Designing a minibinder against Cas2

The target is Cas2 from an unclassified Eubacterium, a member of the protein family that helps CRISPR systems acquire new spacers.

Target sequence: MHRRRAVVLVMYDLPVKTGENKKESDKFRRYLIHHGYVFIQKSIYAKLLRNKATLRHEVSLLKKEAPKGGIINILPLCIDDFRKMESVSESPFNISMFADDMIIV

The site combines the target's C-terminal tail, Asp100 to Val105, with a nearby helix carrying Ile33 and His34. An 88-residue minibinder pairs a strand with that tail and sets helices alongside it.

Starting binder: QHYTINLSQFSPEKKAIMKKLARLFEKYGAIPSIERIRMKYSPQIMKLHVKLQDPKNTDEKKKQKLIDKMVKIARKAIKAVEEELAAQ

Predicted structure:
């Protein structure tokens, strides 16, 4: 029985005016990259999950790592809904590569 | 813990090896001995993957060396899984 894959979409607006703000913002970005998030566009990242059962745990980890003093929105999606993303201009993000060239080990 | 690996920079042959490993872990990962194999090898693969995805890493020769190391580890993990399954 094959479980449906899920996606966690993270969108943020973190302050970058002070040196400490920049350090916290960079730390969060590096956390995302280290934990399997893929860049979509400025301050928007997505992570492929094996199935929906892991969504609540993933959101919990994000809440723990999120710096204070900004806006962070977390949107869980099933992979089929994520695949419906449309770009109104040319975009370097390749949804087929994300969905088909990502593996979980 | 499970790790997400982006294969977009891999050649088709190297993608196939990585995907085979992922399929073996998905199919047999509930077996405790296979889970131990995953826990041994997957963090090593992820450590290299983080370096591969570093935007400051623009040298194609260095990127290819990282990819080859990841594939080498994947081959070792596949062999370990297949040997364990044959012993079941």
């Amino acid at each position: 029985m094959h479980r449906r894959r899920a996606v966690v979409l993270v969108m943020y607006d973190l302050p970058v005016k002070t040196g400490e703000n920049k350090k916290e913002s960079d730390k969060f970005r590096r956390y995302l990259i280290h934990h399997g998030y893929v860049f979509i566009q400025k301050s928007i990242y997505a992570k492929l999950l094996r199935n929906k059962a892991t969504l609540r745990h993933e959101v919990s980890l994000l809440k723990k790592e999120a710096p204070k003093g900004g806006i962070i929105n977390i949107l869980p999606l099933c992979i089929d809904d994520f695949r419906k993303m449309e770009s109104v201009s040319e975009s370097p993000f390749n949804i087929s590569m994300f969905a088909d060239d990502m593996i979980i080990v | 813990q499970h790790y997400t690996i982006n294969l977009s920079q891999f050649s088709p042959e190297k993608k196939a090896i990585m995907k085979k490993l992922a399929r073996l872990f998905e199919k047999y990962g509930a077996i405790p001995s296979i889970e131990r194999i995953r826990m041994k090898y997957s963090p090593q693969i992820m450590k290299l993957h983080v370096k591969l995805q570093d935007p400051k890493n623009t040298d194609e020769k260095k990127k290819q060396k990282l990819i080859d190391k990841m594939v080498k580890i994947a081959r070792k993990a596949i062999k370990a899984v297949e040997e364990e399954l044959a012993a079941q």

All structures and binding effects here are computed, not measured. Each trial mutates the template, meaning the best design so far. Mutations are always in the binder, and three-letter residue names belong to the target unless marked otherwise.

The first trial changes serine 42 to alanine and asparagine 57 to leucine. The helical serine rests on Val105, while the loop asparagine has no lasting contact. The pair leaves predicted binding about where it was. Alanine still meets Val105, suggesting the hydroxyl is dispensable, and leucine finds no partner.

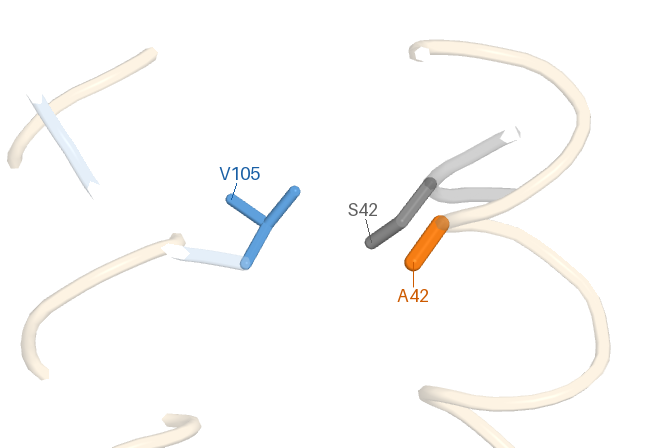
Serine 42 to alanine beside Val105, with the old side chain gray, the new one orange and target residues blue. Dashes in these pictures mark polar contacts in a single prediction; the discussion ignores those that don't recur across predictions.

Next is asparagine 6 to serine, at a strand position lying against Met102. In predicted binding, this is neither a gain nor a loss. Serine touches Val38 instead, perhaps an even trade.

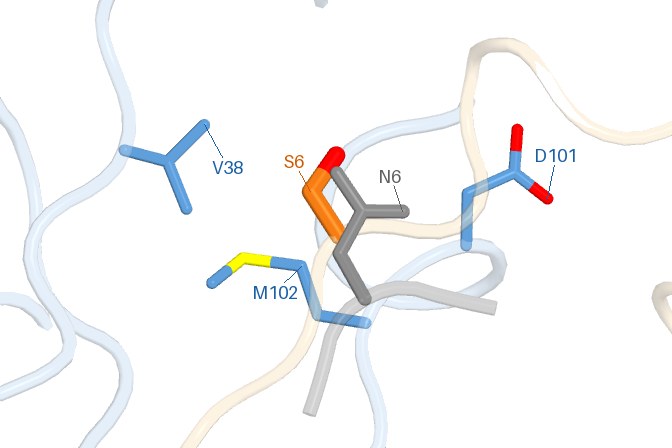
Asparagine 6 to serine, with Val38, Asp101 and Met102.

Serine 8 to threonine comes with phenylalanine 25 to methionine. The loop serine grazes Met97 and Asp101, and the ring, on the first helix, covers Val105. Predicted affinity is essentially unaltered. Threonine settles against Asp101 while methionine loses hold of Val105, so the effects may be small or may cancel.

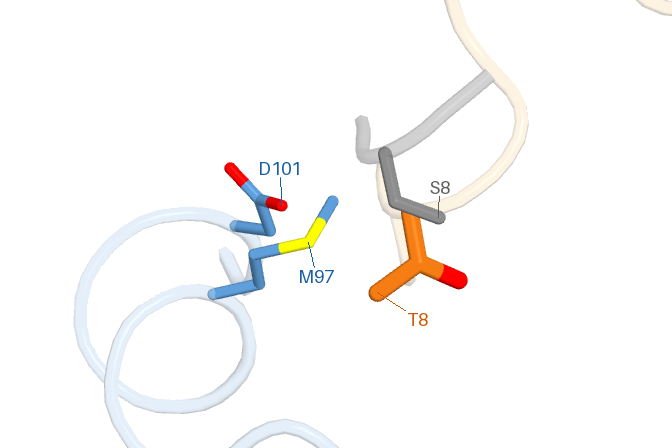
Serine 8 to threonine, with Met97 and Asp101.

Lysine 19 to arginine alters a first-helix residue that hydrogen-bonds to the Asp100 backbone. It appears inconsequential for modelled binding. Arginine keeps that bond and adds a salt bridge to Asp101, which may be too exposed to water to contribute much.

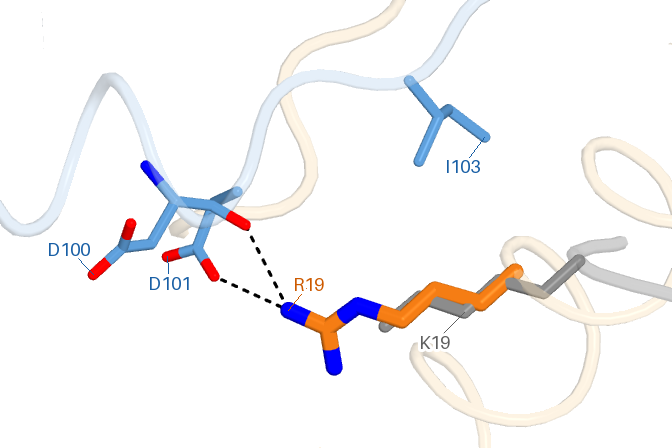
Lysine 19 to arginine, with Asp100, Asp101 and Ile103.

The next trial combines isoleucine 5 to phenylalanine, serine 8 to glutamine and lysine 19 to leucine. The strand isoleucine pairs with the Ile103 backbone and nestles against Ile103 and Val105; the serine skims Met97 and Asp101, and the lysine bonds to Asp100. Relative to the template, this variant is predicted to bind worse. No reliable pose emerges. Crowding by the ring or loss of lysine's charge could be responsible.

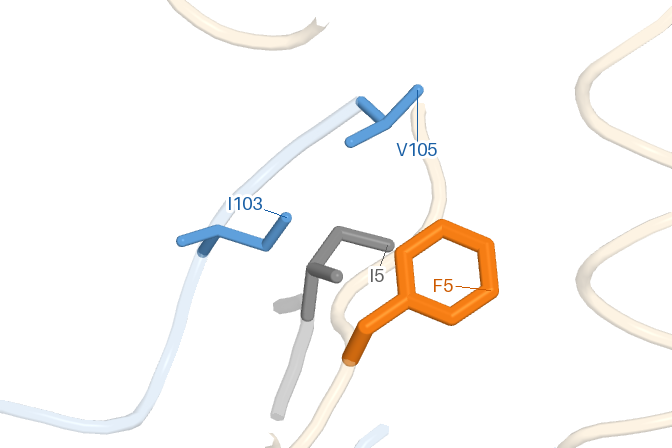
Isoleucine 5 to phenylalanine, with Ile103 and Val105.

Isoleucine 5 to glutamine, alanine 22 to isoleucine and phenylalanine 25 to leucine all alter the nonpolar surface around Ile103 and Val105. The predicted result is a setback, again with no dependable pose. A buried amide or extra bulk at position 22 might disrupt the packing, but their effects cannot be separated.

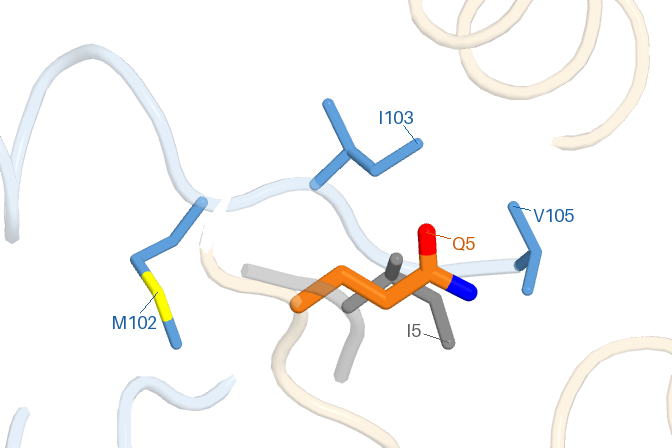
Isoleucine 5 to glutamine, overlaid on the earlier pose, with Met102, Ile103 and Val105.

Isoleucine 5 to leucine is paired with leucine 7 to isoleucine. Position 5 holds Ile103 and Val105, while position 7, just past the strand, bonds to the Asp101 backbone and touches Asp101 and Ile103. The swap is worth a look, because it improves predicted binding. Those contacts persist, and binder Ser8 now leans on Asp101. A subtly better fit is plausible, though the contacts explain little. Both mutations enter the template.

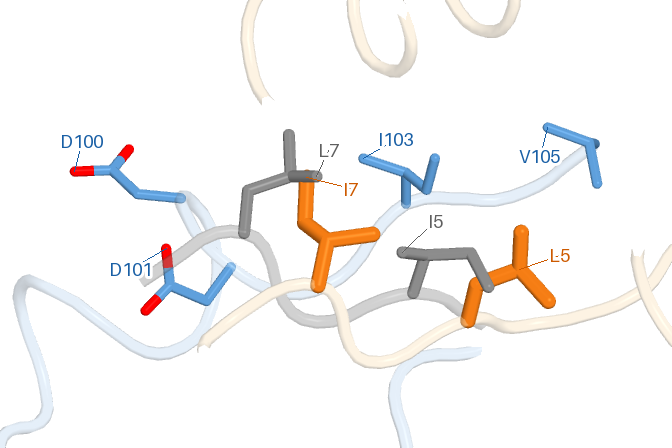
Isoleucine 5 to leucine and leucine 7 to isoleucine, with Asp101, Ile103 and Val105.

Serine 8 to tyrosine follows, with proline 43 to lysine. The serine touches Asp101, and the proline, in the second helix, has no steady partner. In predicted binding, this is an improvement, and both are kept. Tyrosine reaches a hydrophobic patch of Val38, Phe93, Met97 and Phe98, while lysine makes no lasting contact. The pose shifts: binder Thr4 gives up Leu48 and pairs with the His34 backbone. The ring probably supplies a new anchor, although removing a helical proline could also help.

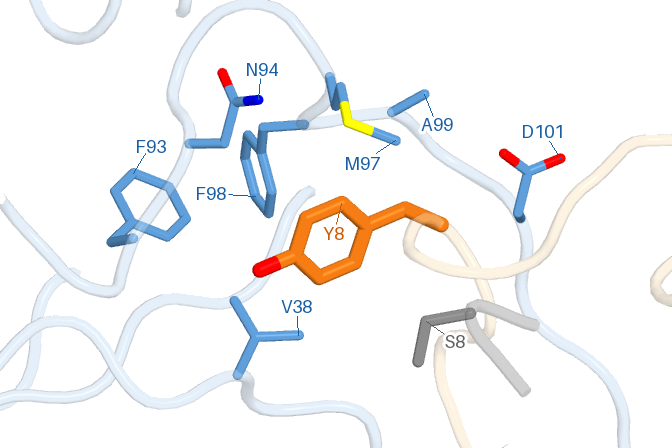
Serine 8 to tyrosine, with Val38, Phe93, Met97 and Phe98.

On the second helix come valine 50 to leucine and glutamine 53 to tryptophan. The valine only brushes Arg29, Ile33 and His34; the glutamine lies against Ile33 and Phe39 and bonds to the Phe39 backbone. Predicted affinity is severely compromised. Leucine meets Ile33 and His34, but tryptophan hardly reaches Ile33, and binder Thr4 loses its backbone bonds to His34 and Gly36. The added bulk may unseat the binder.

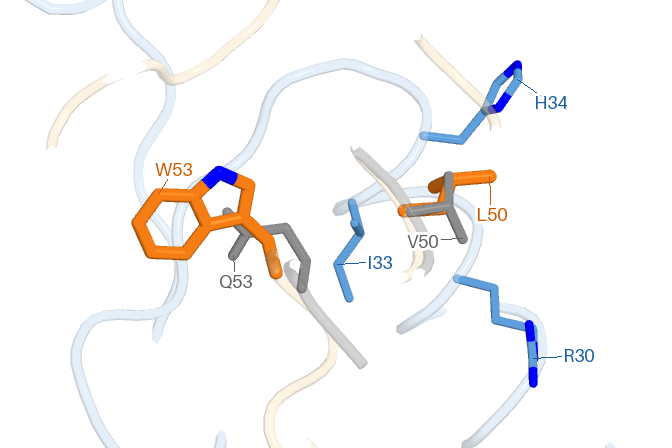
Valine 50 to leucine and glutamine 53 to tryptophan, the old binder overlaid on the new pose, with Arg30, Ile33 and His34.

Tyrosine 8 to lysine, methionine 46 to arginine and histidine 49 to aspartate replace residues touching the Met97 patch, His34 and Ile33, respectively. Together they appear highly detrimental to modelled binding. No trustworthy pose remains, possibly because charged groups are costly to bury where neutral side chains had packed.

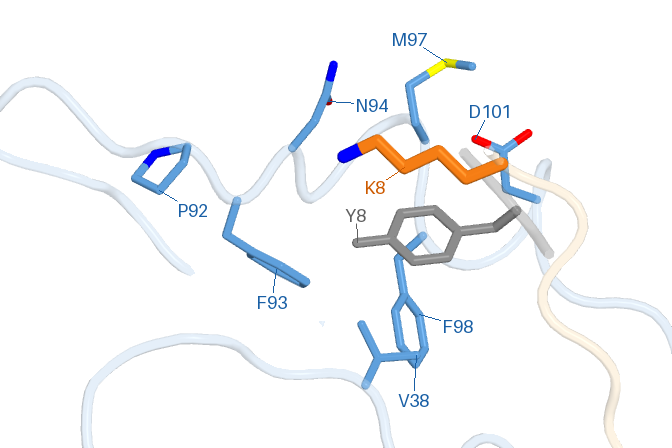
Tyrosine 8 to lysine, with Val38, Phe93, Met97 and Phe98.

Asparagine 6 to aspartate joins isoleucine 7 to valine and lysine 19 to arginine. Here the asparagine touches Val38 and Met102 and bonds to the Ala99 backbone, the isoleucine contacts Asp101 and Ile103, and the lysine forms a salt bridge with Asp101. The variant is expected to bind far worse than the template. Aspartate, lacking a side-chain donor, drops the Ala99 bond; valine keeps its contacts; and arginine adds a bond to Asp100. Binder Thr4 loses His34 and Gly36, which may be the larger cost.

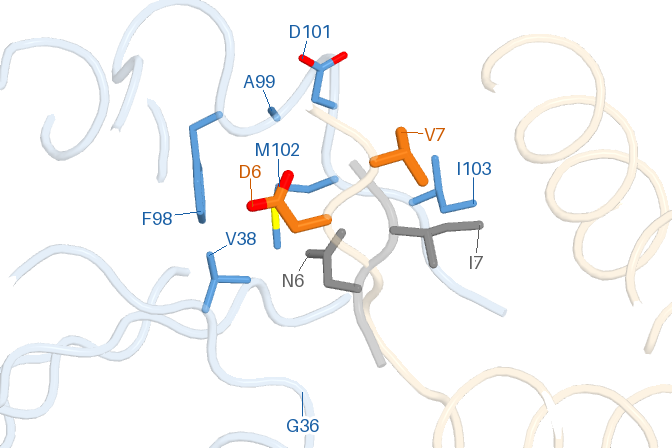
Asparagine 6 to aspartate and isoleucine 7 to valine, with Val38, Ala99, Asp101, Met102 and Ile103.

Tyrosine 8 to serine is tried with proline 55 to lysine. The tyrosine occupies the Met97 patch, and the loop proline rests on Phe39. The prediction is a major setback. Serine touches only Asp101, lysine sits near the like-charged Arg29, and binder Thr4 returns to Leu48 as the pose shifts. Both lost packing and repulsion could contribute.

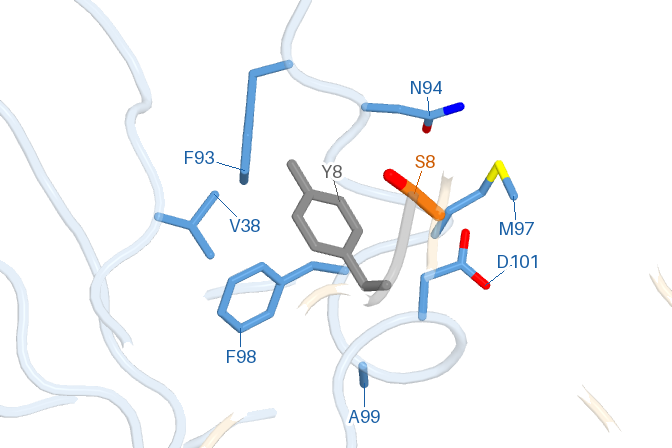
Tyrosine 8 to serine, with Val38, Phe93, Met97, Phe98 and Asp101.

Lysine 19 to arginine now returns alone, replacing the lysine bridged to Asp101. It sharply impairs predicted binding. Arginine retains the bridge and bonds to the Asp100 backbone, but binder Thr4 parts from His34, His35 and Gly36. Arginine may favor the earlier pose, which would explain why it was harmless on the starting design and costly here.

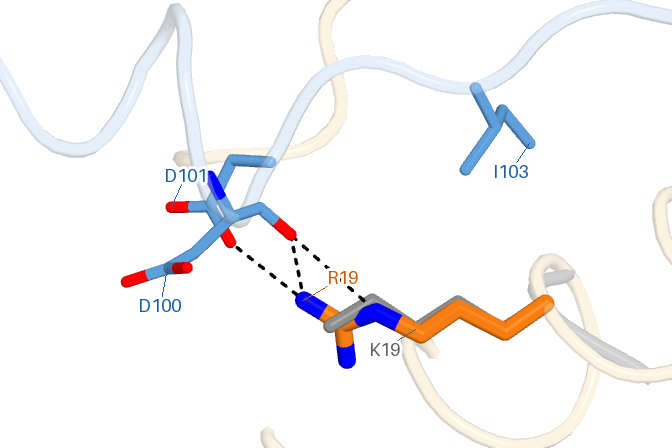
Lysine 19 to arginine, the old binder overlaid on the new pose, with Asp100, Asp101 and Ile103.

Methionine 46 to isoleucine, histidine 49 to tryptophan and valine 50 to asparagine reshape the second helix. The methionine touches His34, the histidine touches Ile33, and the valine grazes both. In predicted binding, this is a step forward, and all three are carried on. Isoleucine keeps His34, tryptophan covers Ile33 and bonds to its backbone, and asparagine bonds to His34. These hydrogen bonds may outweigh contacts lost elsewhere, including that of binder Tyr8 with Phe93.

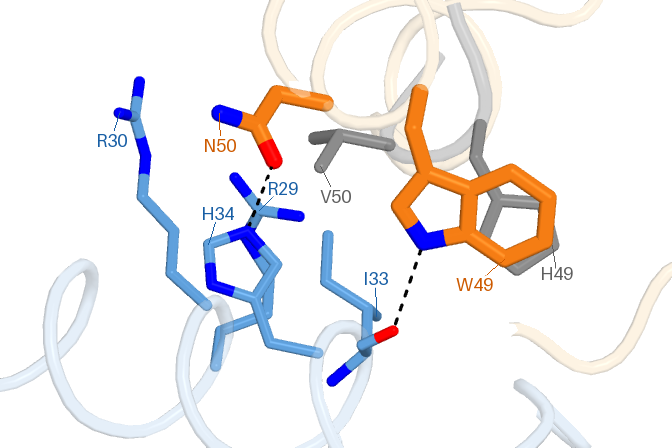
Valine 50 to asparagine and histidine 49 to tryptophan, with Arg29, Arg30, Ile33 and His34.

Tyrosine 8 to asparagine accompanies arginine 38 to isoleucine and aspartate 54 to serine. The tyrosine lies on Val38 and Met97, the helical arginine on Val105, and the loop aspartate just reaches Arg29. Expected affinity is badly compromised, and no credible pose is found. Losing the ring fits the earlier tyrosine replacements, though it is never tested alone.

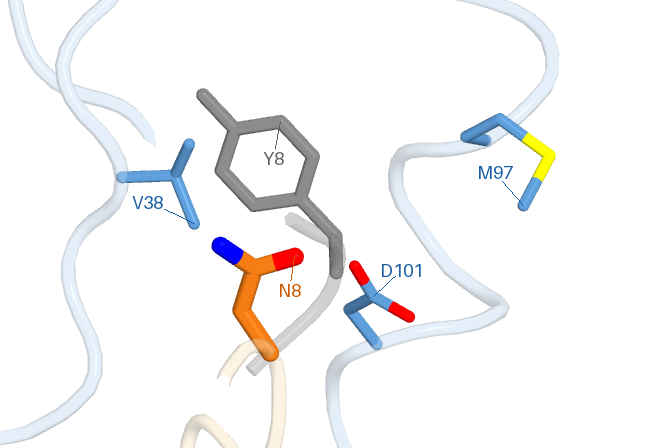
Tyrosine 8 to asparagine, with Val38, Met97 and Asp101.

Asparagine 50 to glutamate changes a side chain hydrogen-bonded to His34. It appears beneficial to predicted binding and is kept. Glutamate preserves the bond and also lies against Arg30, Ile33 and His34, while binder Tyr8 gains Asn94 and Ser96. Greater length probably helps, and the negative charge may suit nearby Arg30, though no salt bridge is seen.

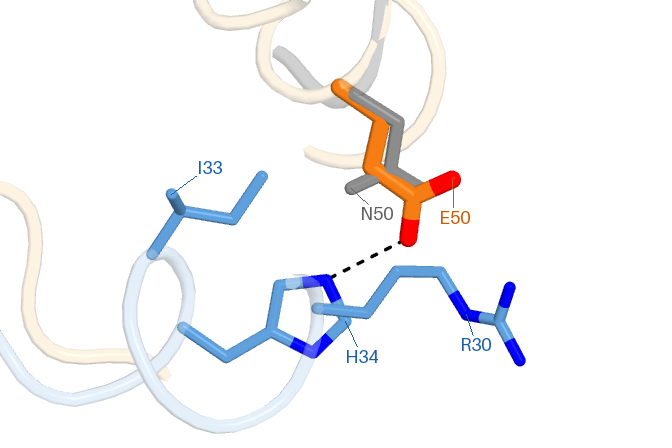
Asparagine 50 to glutamate, with Arg30, Ile33 and His34.

This design is the best overall, with a confidently modelled interface and far better predicted binding than the start.

Final binder: QHYTLNIYQFSPEKKAIMKKLARLFEKYGAIPSIERIRMKYSKQIIKLWEKLQDPKNTDEKKKQKLIDKMVKIARKAIKAVEEELAAQ

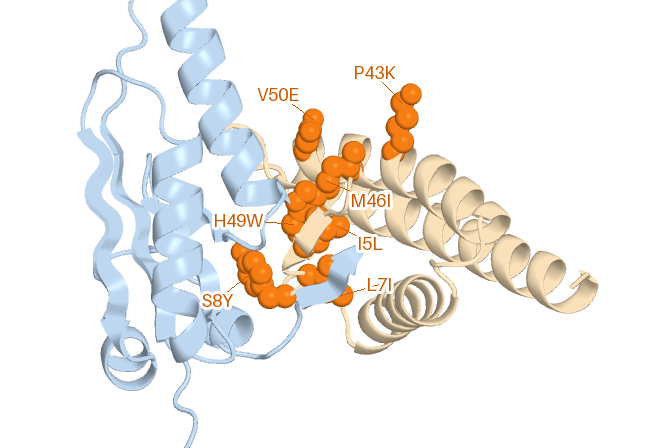
The final complex, with the target pale blue, the binder pale orange and side chains that differ from the start as orange spheres.

The predictions favor a binder whose positions 3, 5 and 7 make backbone bonds along the target's tail, while position 4 pairs with His34 and Gly36. They favor aliphatic side chains at 5 and 7 against Val105 and Ile103, an aromatic ring at 8 on Val38 and Met97, and lysines at 15 and 19 facing Asp101. Against Ile33 and His34, the preferred set is isoleucine at 46, tryptophan at 49 and a long hydrogen-bonding residue such as glutamate at 50.

They argue against arginine at 19 in this pose. Less certainly, because these mutations came in groups, they disfavor aromatic or polar residues at 5, removing the ring at 8, charges at 46 and 49, tryptophan at 53, and a positive charge at 55 near Arg29.